Mutating a minibinder against 2'-deoxynucleoside 5'-phosphate N-hydrolase 1

A methionine on a target helix, touched by several binder side chains, was the landmark of this site. The target was 2'-deoxynucleoside 5'-phosphate N-hydrolase 1 isoform X2 from Percomorphaceae, and the binder was a helical protein of 78 residues. Every structure and binding outcome here came from computation, not experiment.

Target sequence: MNVYFCGSIRGGRDDVHVYRRIVQKLQSYGSVLTEHVSCSELTDRVIVAEVTQPSLGVGYELGRAVDMKKKILCLFRPSSGRRLSAMIRGAEDGEMFTVKDYREEEVEKVLEEFFNNLKRT

Starting binder: QFYIDLSKVDKKKLEKYLKNMLEAAGDPKKMEKYAKKMIKALDKGDEKKFNKYLKKLAELDGSDPAEEASFFGLIVKN

Predicted structure:
């Protein structure tokens, strides 16, 4: 399974640490591609986006992924003190677009729950 | 800057999305008023008002309207 991971290139050191942790876990589910490859070039069916840091690039890729009917997991970290947009949360449908709030120490568990659910569908 | 062309908007997708967005909103009252006005503007083909109300929704959400318009346009497109 190919997994596309996207996160903001403008993230701070705390964001980069968390991104590496997420990518490392995602590698247990398959080949992981990063934001250096556009969504339109991917044949995979799963997009994982870390959406804590606002980013036009991440937002654009999420919209493209919806348009291409990819399964999407958005990960939001409330400990950042930021609030996630209702416009992104409103895209959640419980099937193709999922939003999960997580703490850094729980991120592997959140990913496990998501990917275990994919196996049933 | 980001400006949605009404000819690309699917009304059923827009209505579903706005309903879900309002359920996720922290303060849905004012957002609901602009969501209803967006649907009316779509019905009238009034592209200027439609994009005006989208901008107001993004501002109420605390988001940058330009960032949200790009995402929104892809979510509701036919």
């Amino acid at each position: 399974m190919n997994v596309y991971f996207c996160g903001s290139i403008r993230g701070g050191r705390d964001d980069v640490h968390v991104y590496r942790r997420i990518v490392q876990k995602l590698q247990s589910y398959g080949s992981v591609l990063t934001e250096h490859v556009s969504c339109s070039e991917l044949t995979d069916r799963v997009i994982v986006a870390e959406v804590t840091q606002p980013s036009l690039g991440v937002g654009y890729e999420l919209g493209r992924a919806v348009d291409m009917k990819k399964k999407i997991l958005c990960l939001f970290r409330p400990s950042s003190g930021r609030r996630l947009s209702a416009m992104i949360r409103g895209a959640e449908d419980g099937e193709m677009f999922t939003v999960k709030d997580y703490r850094e120490e729980e991120v592997e568990k959140v990913l496990e729950e998501f990917f275990n659910n994919l196996k049933r569908t | 800057q980001f400006y949605i062309d009404l000819s690309k908007v699917d009304k059923k997708k827009l209505e579903k999305y706005l309903k879900n967005m309002l359920e996720a909103a922290g303060d849905p009252k004012k957002m609901e008023k602009y969501a209803k006005k967006m649907i009316k503007a779509l019905d009238k083909g009034d592209e200027k008002k439609f994009n005006k109300y989208l901008k107001k929704l993004a501002e109420l959400d605390g988001s940058d309207p330009a960032e949200e318009a790009s995402f929104f346009g892809l979510i509701v497109k036919n």

Each trial mutated the baseline, meaning the best binder so far.

1. M to E at position 21, with L to V at position 74, was predicted to be very unfavorable for binding. On binder helix 1, M21 had packed against target A86 and M87, while L74 on helix 4 had met target G63 and R64. No reliable pose emerged. A charge facing nonpolar groups was a plausible cause, though the shorter valine could have contributed.

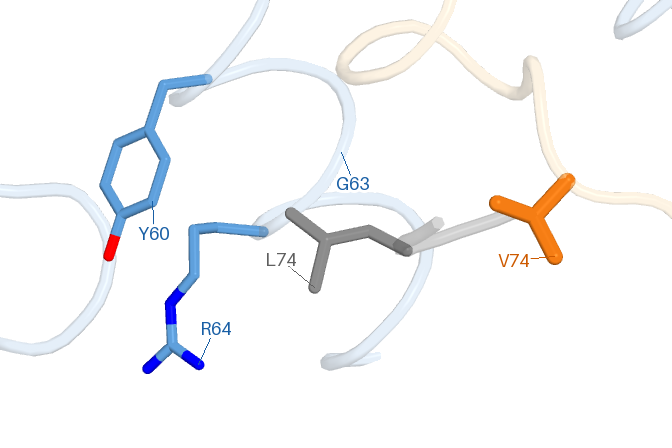
L to V at position 74, overlaid on the earlier pose near target Y60, G63 and R64, with the old side chain gray, the new one orange and target residues blue. In every panel, a dashed line is a polar contact in that particular model; only those that persist from model to model count as bonds in the text.

2. With Y to M at position 17 and D to K at position 61, the modelled hold was far looser than the baseline's. Y17 on helix 1 had hydrogen-bonded to the target's M87 backbone. D61 on helix 3 had formed a salt bridge with target R83 and hydrogen bonds to S85 and A86. The variant could not be placed confidently, but removing the hydroxyl and reversing the charge probably disrupted these bonds.

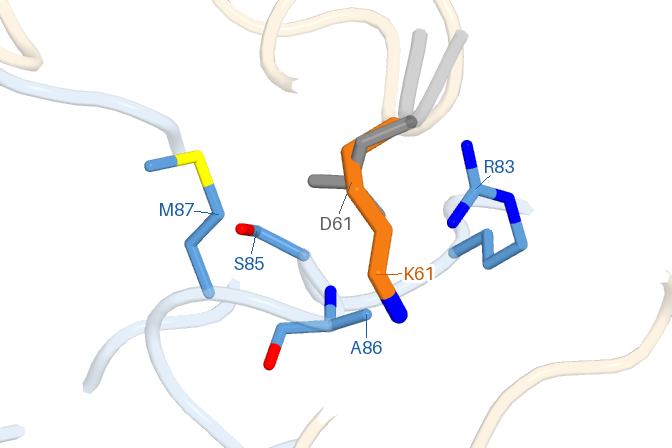
D to K at position 61, overlaid on the earlier pose near target R83, S85 and A86.

3. M to F at position 21 underperformed the baseline in predicted binding. The pose was uncertain, but this lone mutation suggested that target A86 and M87 suited a flexible methionine better than a rigid ring.

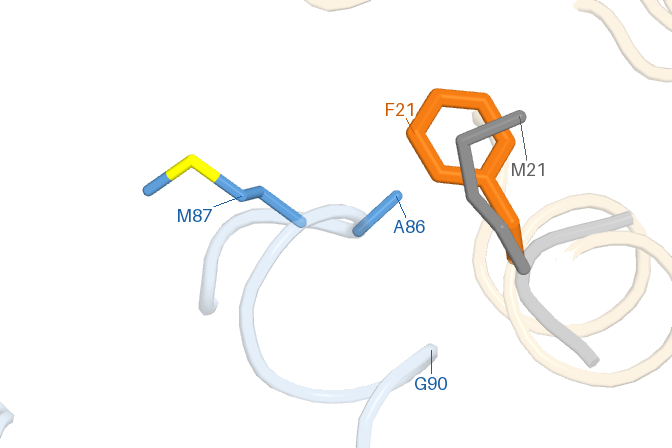
M to F at position 21, beside target A86, M87 and G90.

4. With E to A at position 68, the binder was expected to bind much more tightly, and this became the baseline. Both side chains touched target M87 from helix 4, so alanine probably spared that nonpolar contact the cost of burying a charge. Elsewhere, binder D64 reached target L56 and binder E67 reached target G59, while D61 lost its bonds to target R83 and F72 drew back from M87.

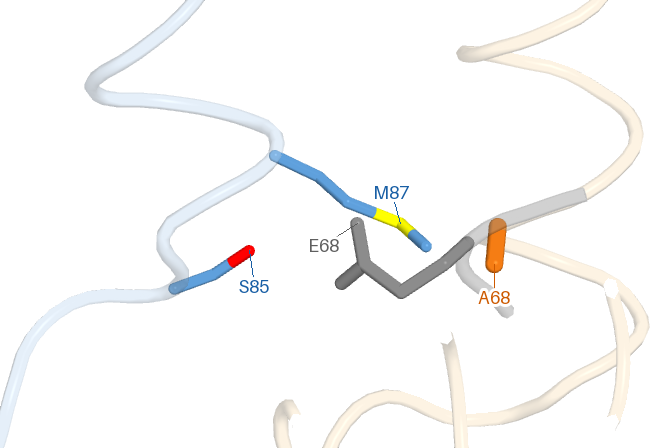
E to A at position 68, beside target S85 and M87.

5. A to L at position 68, with F to S at position 71, was computed to be strongly unfavorable. F71 on helix 4 had nestled among target L62, G63, I88, A91 and F97, and the variant had no dependable pose. Serine likely left that hydrophobic patch uncovered, although leucine might also have crowded target M87.

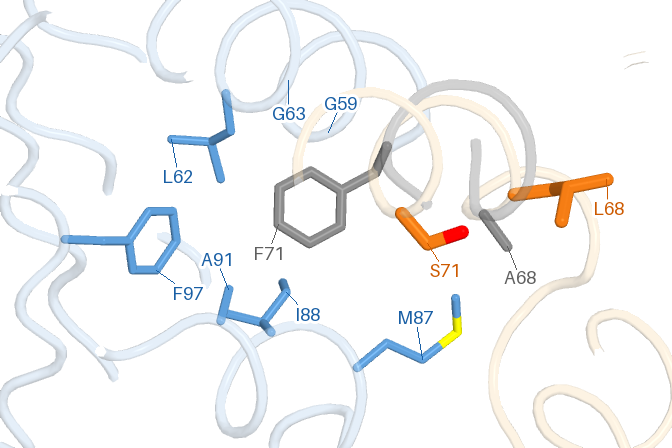
F to S at position 71 and A to L at position 68, near target L62, M87 and F97.

6. After G to K at position 26 and D to A at position 61, the predicted hold was looser than the baseline's. K26, in a binder loop, rested against target R83. A61 bonded to target S85 and A86 through its backbone, but binder A24 lost target A86 and D64 lost target L56. Backbone bonds may have been a poor substitute for the carboxylate, though the lysine's effect was not isolated.

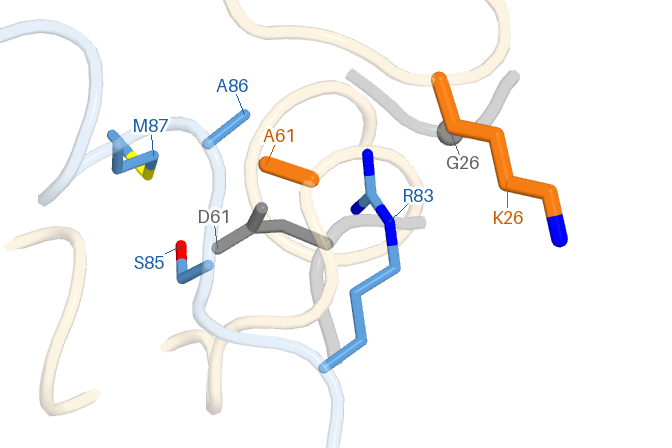
D to A at position 61 and G to K at position 26, near target R83, S85 and A86.

7. N to A at position 20, with D to Y at position 61, greatly underperformed the baseline in modelled binding. N20 on helix 1 had touched target G90, and D61 had bonded to target S85 and A86. With no trustworthy pose, crowding by the bulky tyrosine was only a guess.

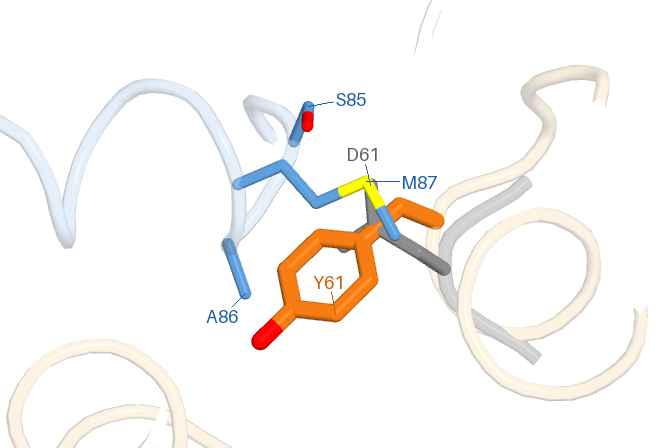
D to Y at position 61, overlaid on the earlier pose near target S85, A86 and M87.

8. With S to H at position 63 and K to R at position 77, the binder was expected to bind about as tightly. Both sat in loops. H63 kept the hydrogen bond to target S85 and added packing against S85, M87 and I88, whereas R77 lost the salt bridge to target D67. Gain and loss may have cancelled, and neither mutation was kept.

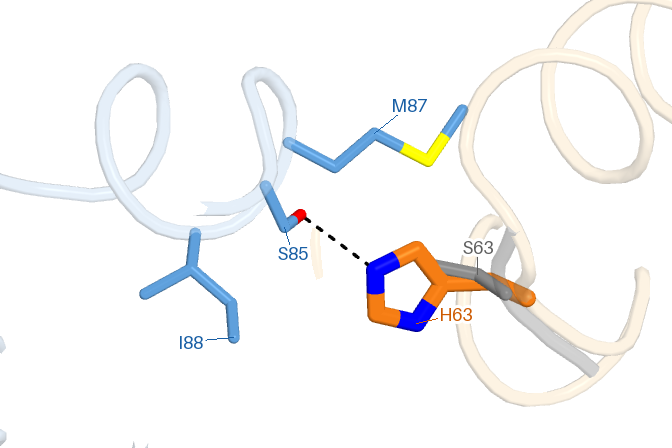
S to H at position 63, with the old binder overlaid on the new pose near target S85, M87 and I88.

9. A to G at position 58, with D to N at position 61, was predicted to be highly unfavorable. Binder A58 had only grazed target M87. N61 still bonded to the target's A86 backbone but no longer to S85, and binder F71 lost target A91 and F97. The amide may have been a weaker partner for S85, or glycine may have loosened helix 3.

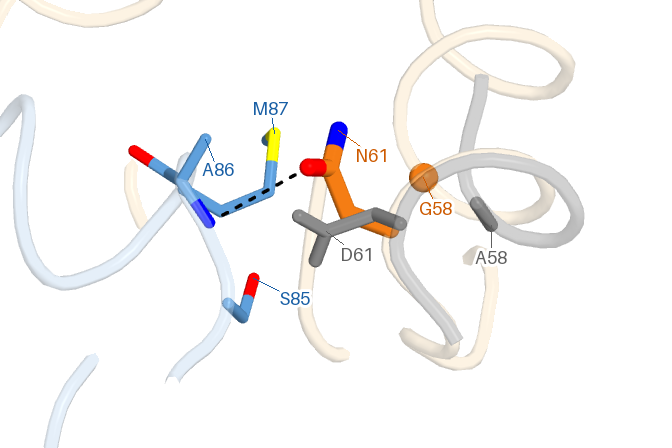
D to N at position 61 and A to G at position 58, near target S85, A86 and M87.

10. With L to A at position 22 and E to K at position 23, the computed hold was firmer than the baseline's, and both were carried forward. Neither helix 1 position touched the target consistently before or after, so contacts did not explain the gain.

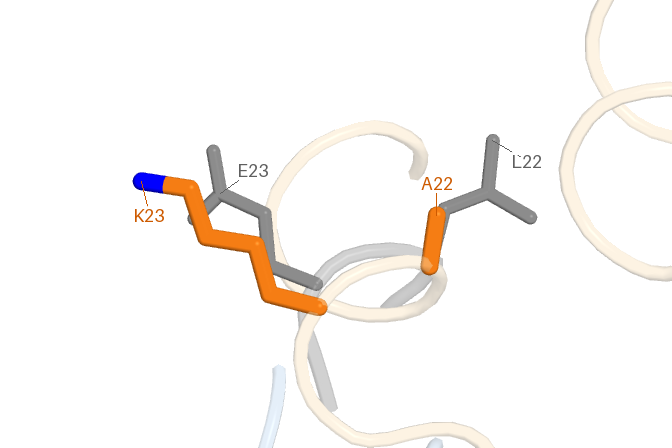
L to A at position 22 and E to K at position 23, with no target residue close enough to draw.

11. L to R at position 57, with F to V at position 71, fell far below the baseline in predicted binding. The pose changed. On helix 3, where leucine had merely brushed target M87, R57 packed against it and bonded to S85. V71 retained only target M87, losing L62, G63, A91 and F97, which suggested that valine was too small to span the patch.

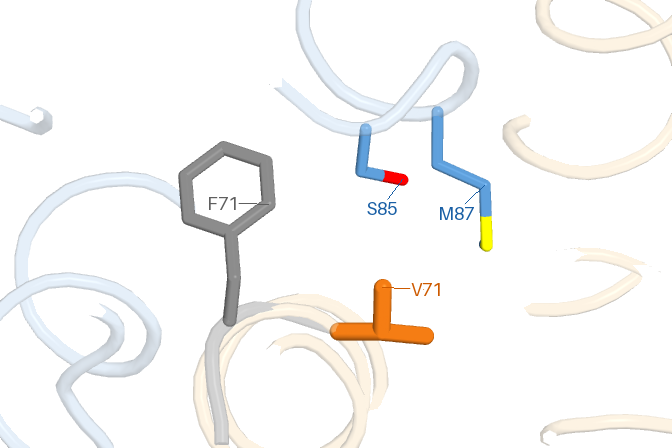
F to V at position 71, with the old binder overlaid on the new pose near target S85 and M87.

12. With Y to S at position 17 and F to K at position 71, the binder was expected to bind much less tightly. Both rings had lain against target M87 and A91, and no convincing pose remained. A small polar group and a charged chain presumably matched this hydrophobic surface poorly.

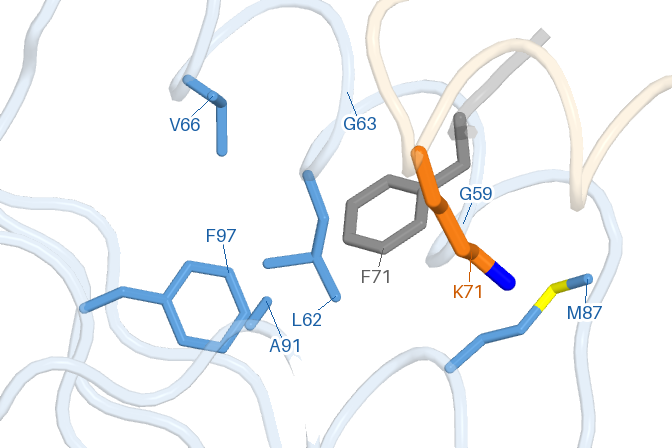
F to K at position 71, overlaid on the earlier pose near target L62, M87, A91 and F97.

13. F to I at position 72, with L to D at position 74, was predicted to be favorable, and both joined the baseline. On helix 4, I72 gave up a faint contact with target M87. D74 stayed against target G63 and D67 and gained a hydrogen bond to the R64 backbone. Binder E67 traded target L56 for bonds to the G57 and V58 backbones, while A68 left target M87. The new bonds may have outweighed repulsion between D74 and target D67, but neither mutation was tested alone.

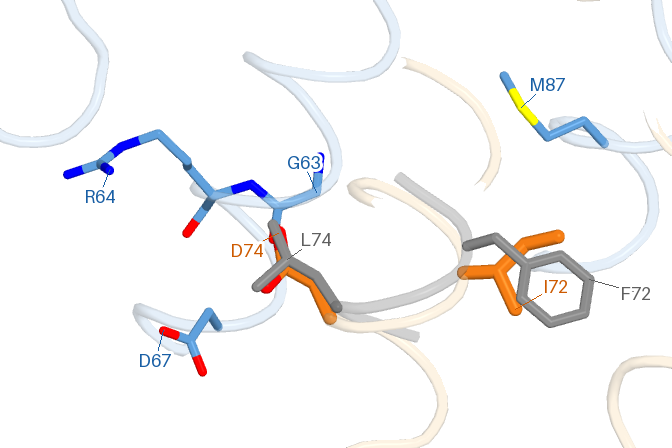
L to D at position 74 and F to I at position 72, near target G63, R64, D67 and M87.

14. After D to I at position 64 and F to D at position 71, the modelled hold was far looser than the baseline's. D64, in a binder loop, had only skimmed target Y60, whereas F71 had covered the hydrophobic patch. The pose was unresolved, but swapping that ring for a charge seemed the likelier cause.

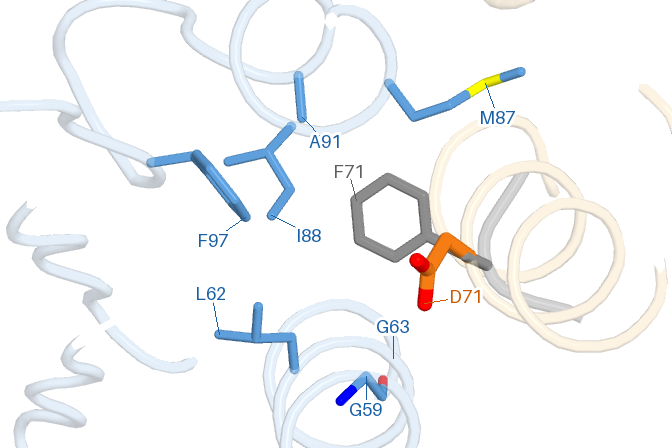
F to D at position 71, near target L62, M87, I88 and F97.

15. N to D at position 20 roughly paralleled the baseline in computed binding and was not kept. The similarly shaped aspartate still touched target G90, suggesting that this spot tolerated a charge, although binder F71 lost target I88.

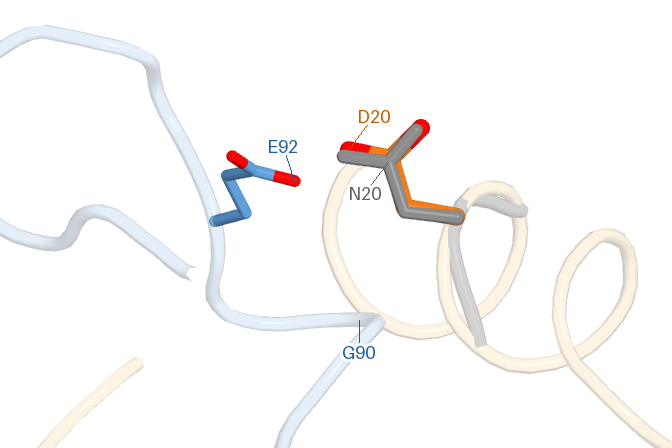
N to D at position 20, beside target G90 and E92.

16. With N to H at position 20 and A to T at position 25, the binder was expected to bind about as tightly, so the baseline stood. H20 maintained the contact with target G90. T25, in a loop, lost alanine's backbone bond to target R83, while binder E67 regained target L56. That bond appeared dispensable here.

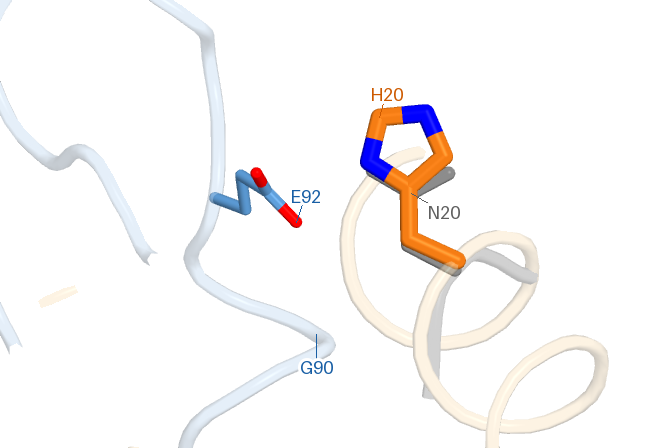
N to H at position 20, beside target G90 and E92.

The best design came from trial 13 and was predicted to bind far better than the start. It carried E to A at position 68, L to A at 22, E to K at 23, F to I at 72 and L to D at 74.

Final binder: QFYIDLSKVDKKKLEKYLKNMAKAAGDPKKMEKYAKKMIKALDKGDEKKFNKYLKKLAELDGSDPAEAASFIGDIVKN

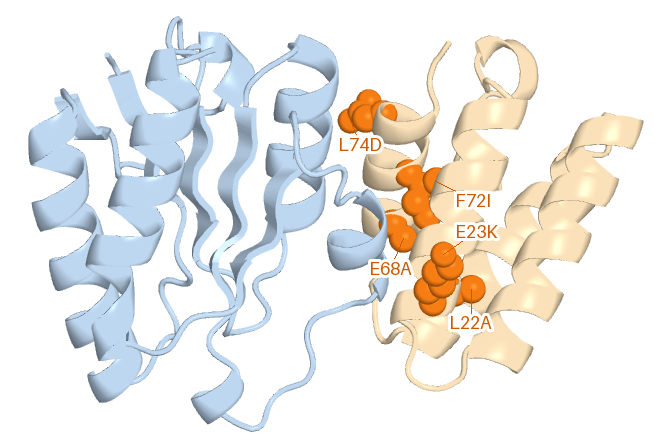
The final complex, with the target pale blue, the binder pale orange and side chains that differ from the start as orange spheres.

Overall, the predictions favored a large hydrophobic ring at binder position 71, covering target L62, M87, I88, A91 and F97, and an aspartate at 61, bonding to target S85 and the adjoining backbone. They also favored binder Y17 and a flexible M21 against target M87, and alanine over glutamate at 68. Of these, only positions 21 and 68 were mutated alone, so the other preferences were inferred from pairs.

Binder E67 and D74 supplied hydrogen bonds to the target's backbone in the best model, and position 20 accepted several polar side chains. The predictions argued against small or charged residues at 71, any tested replacement of Y17 or D61, a rigid ring at 21, and glutamate against the target's M87 side chain.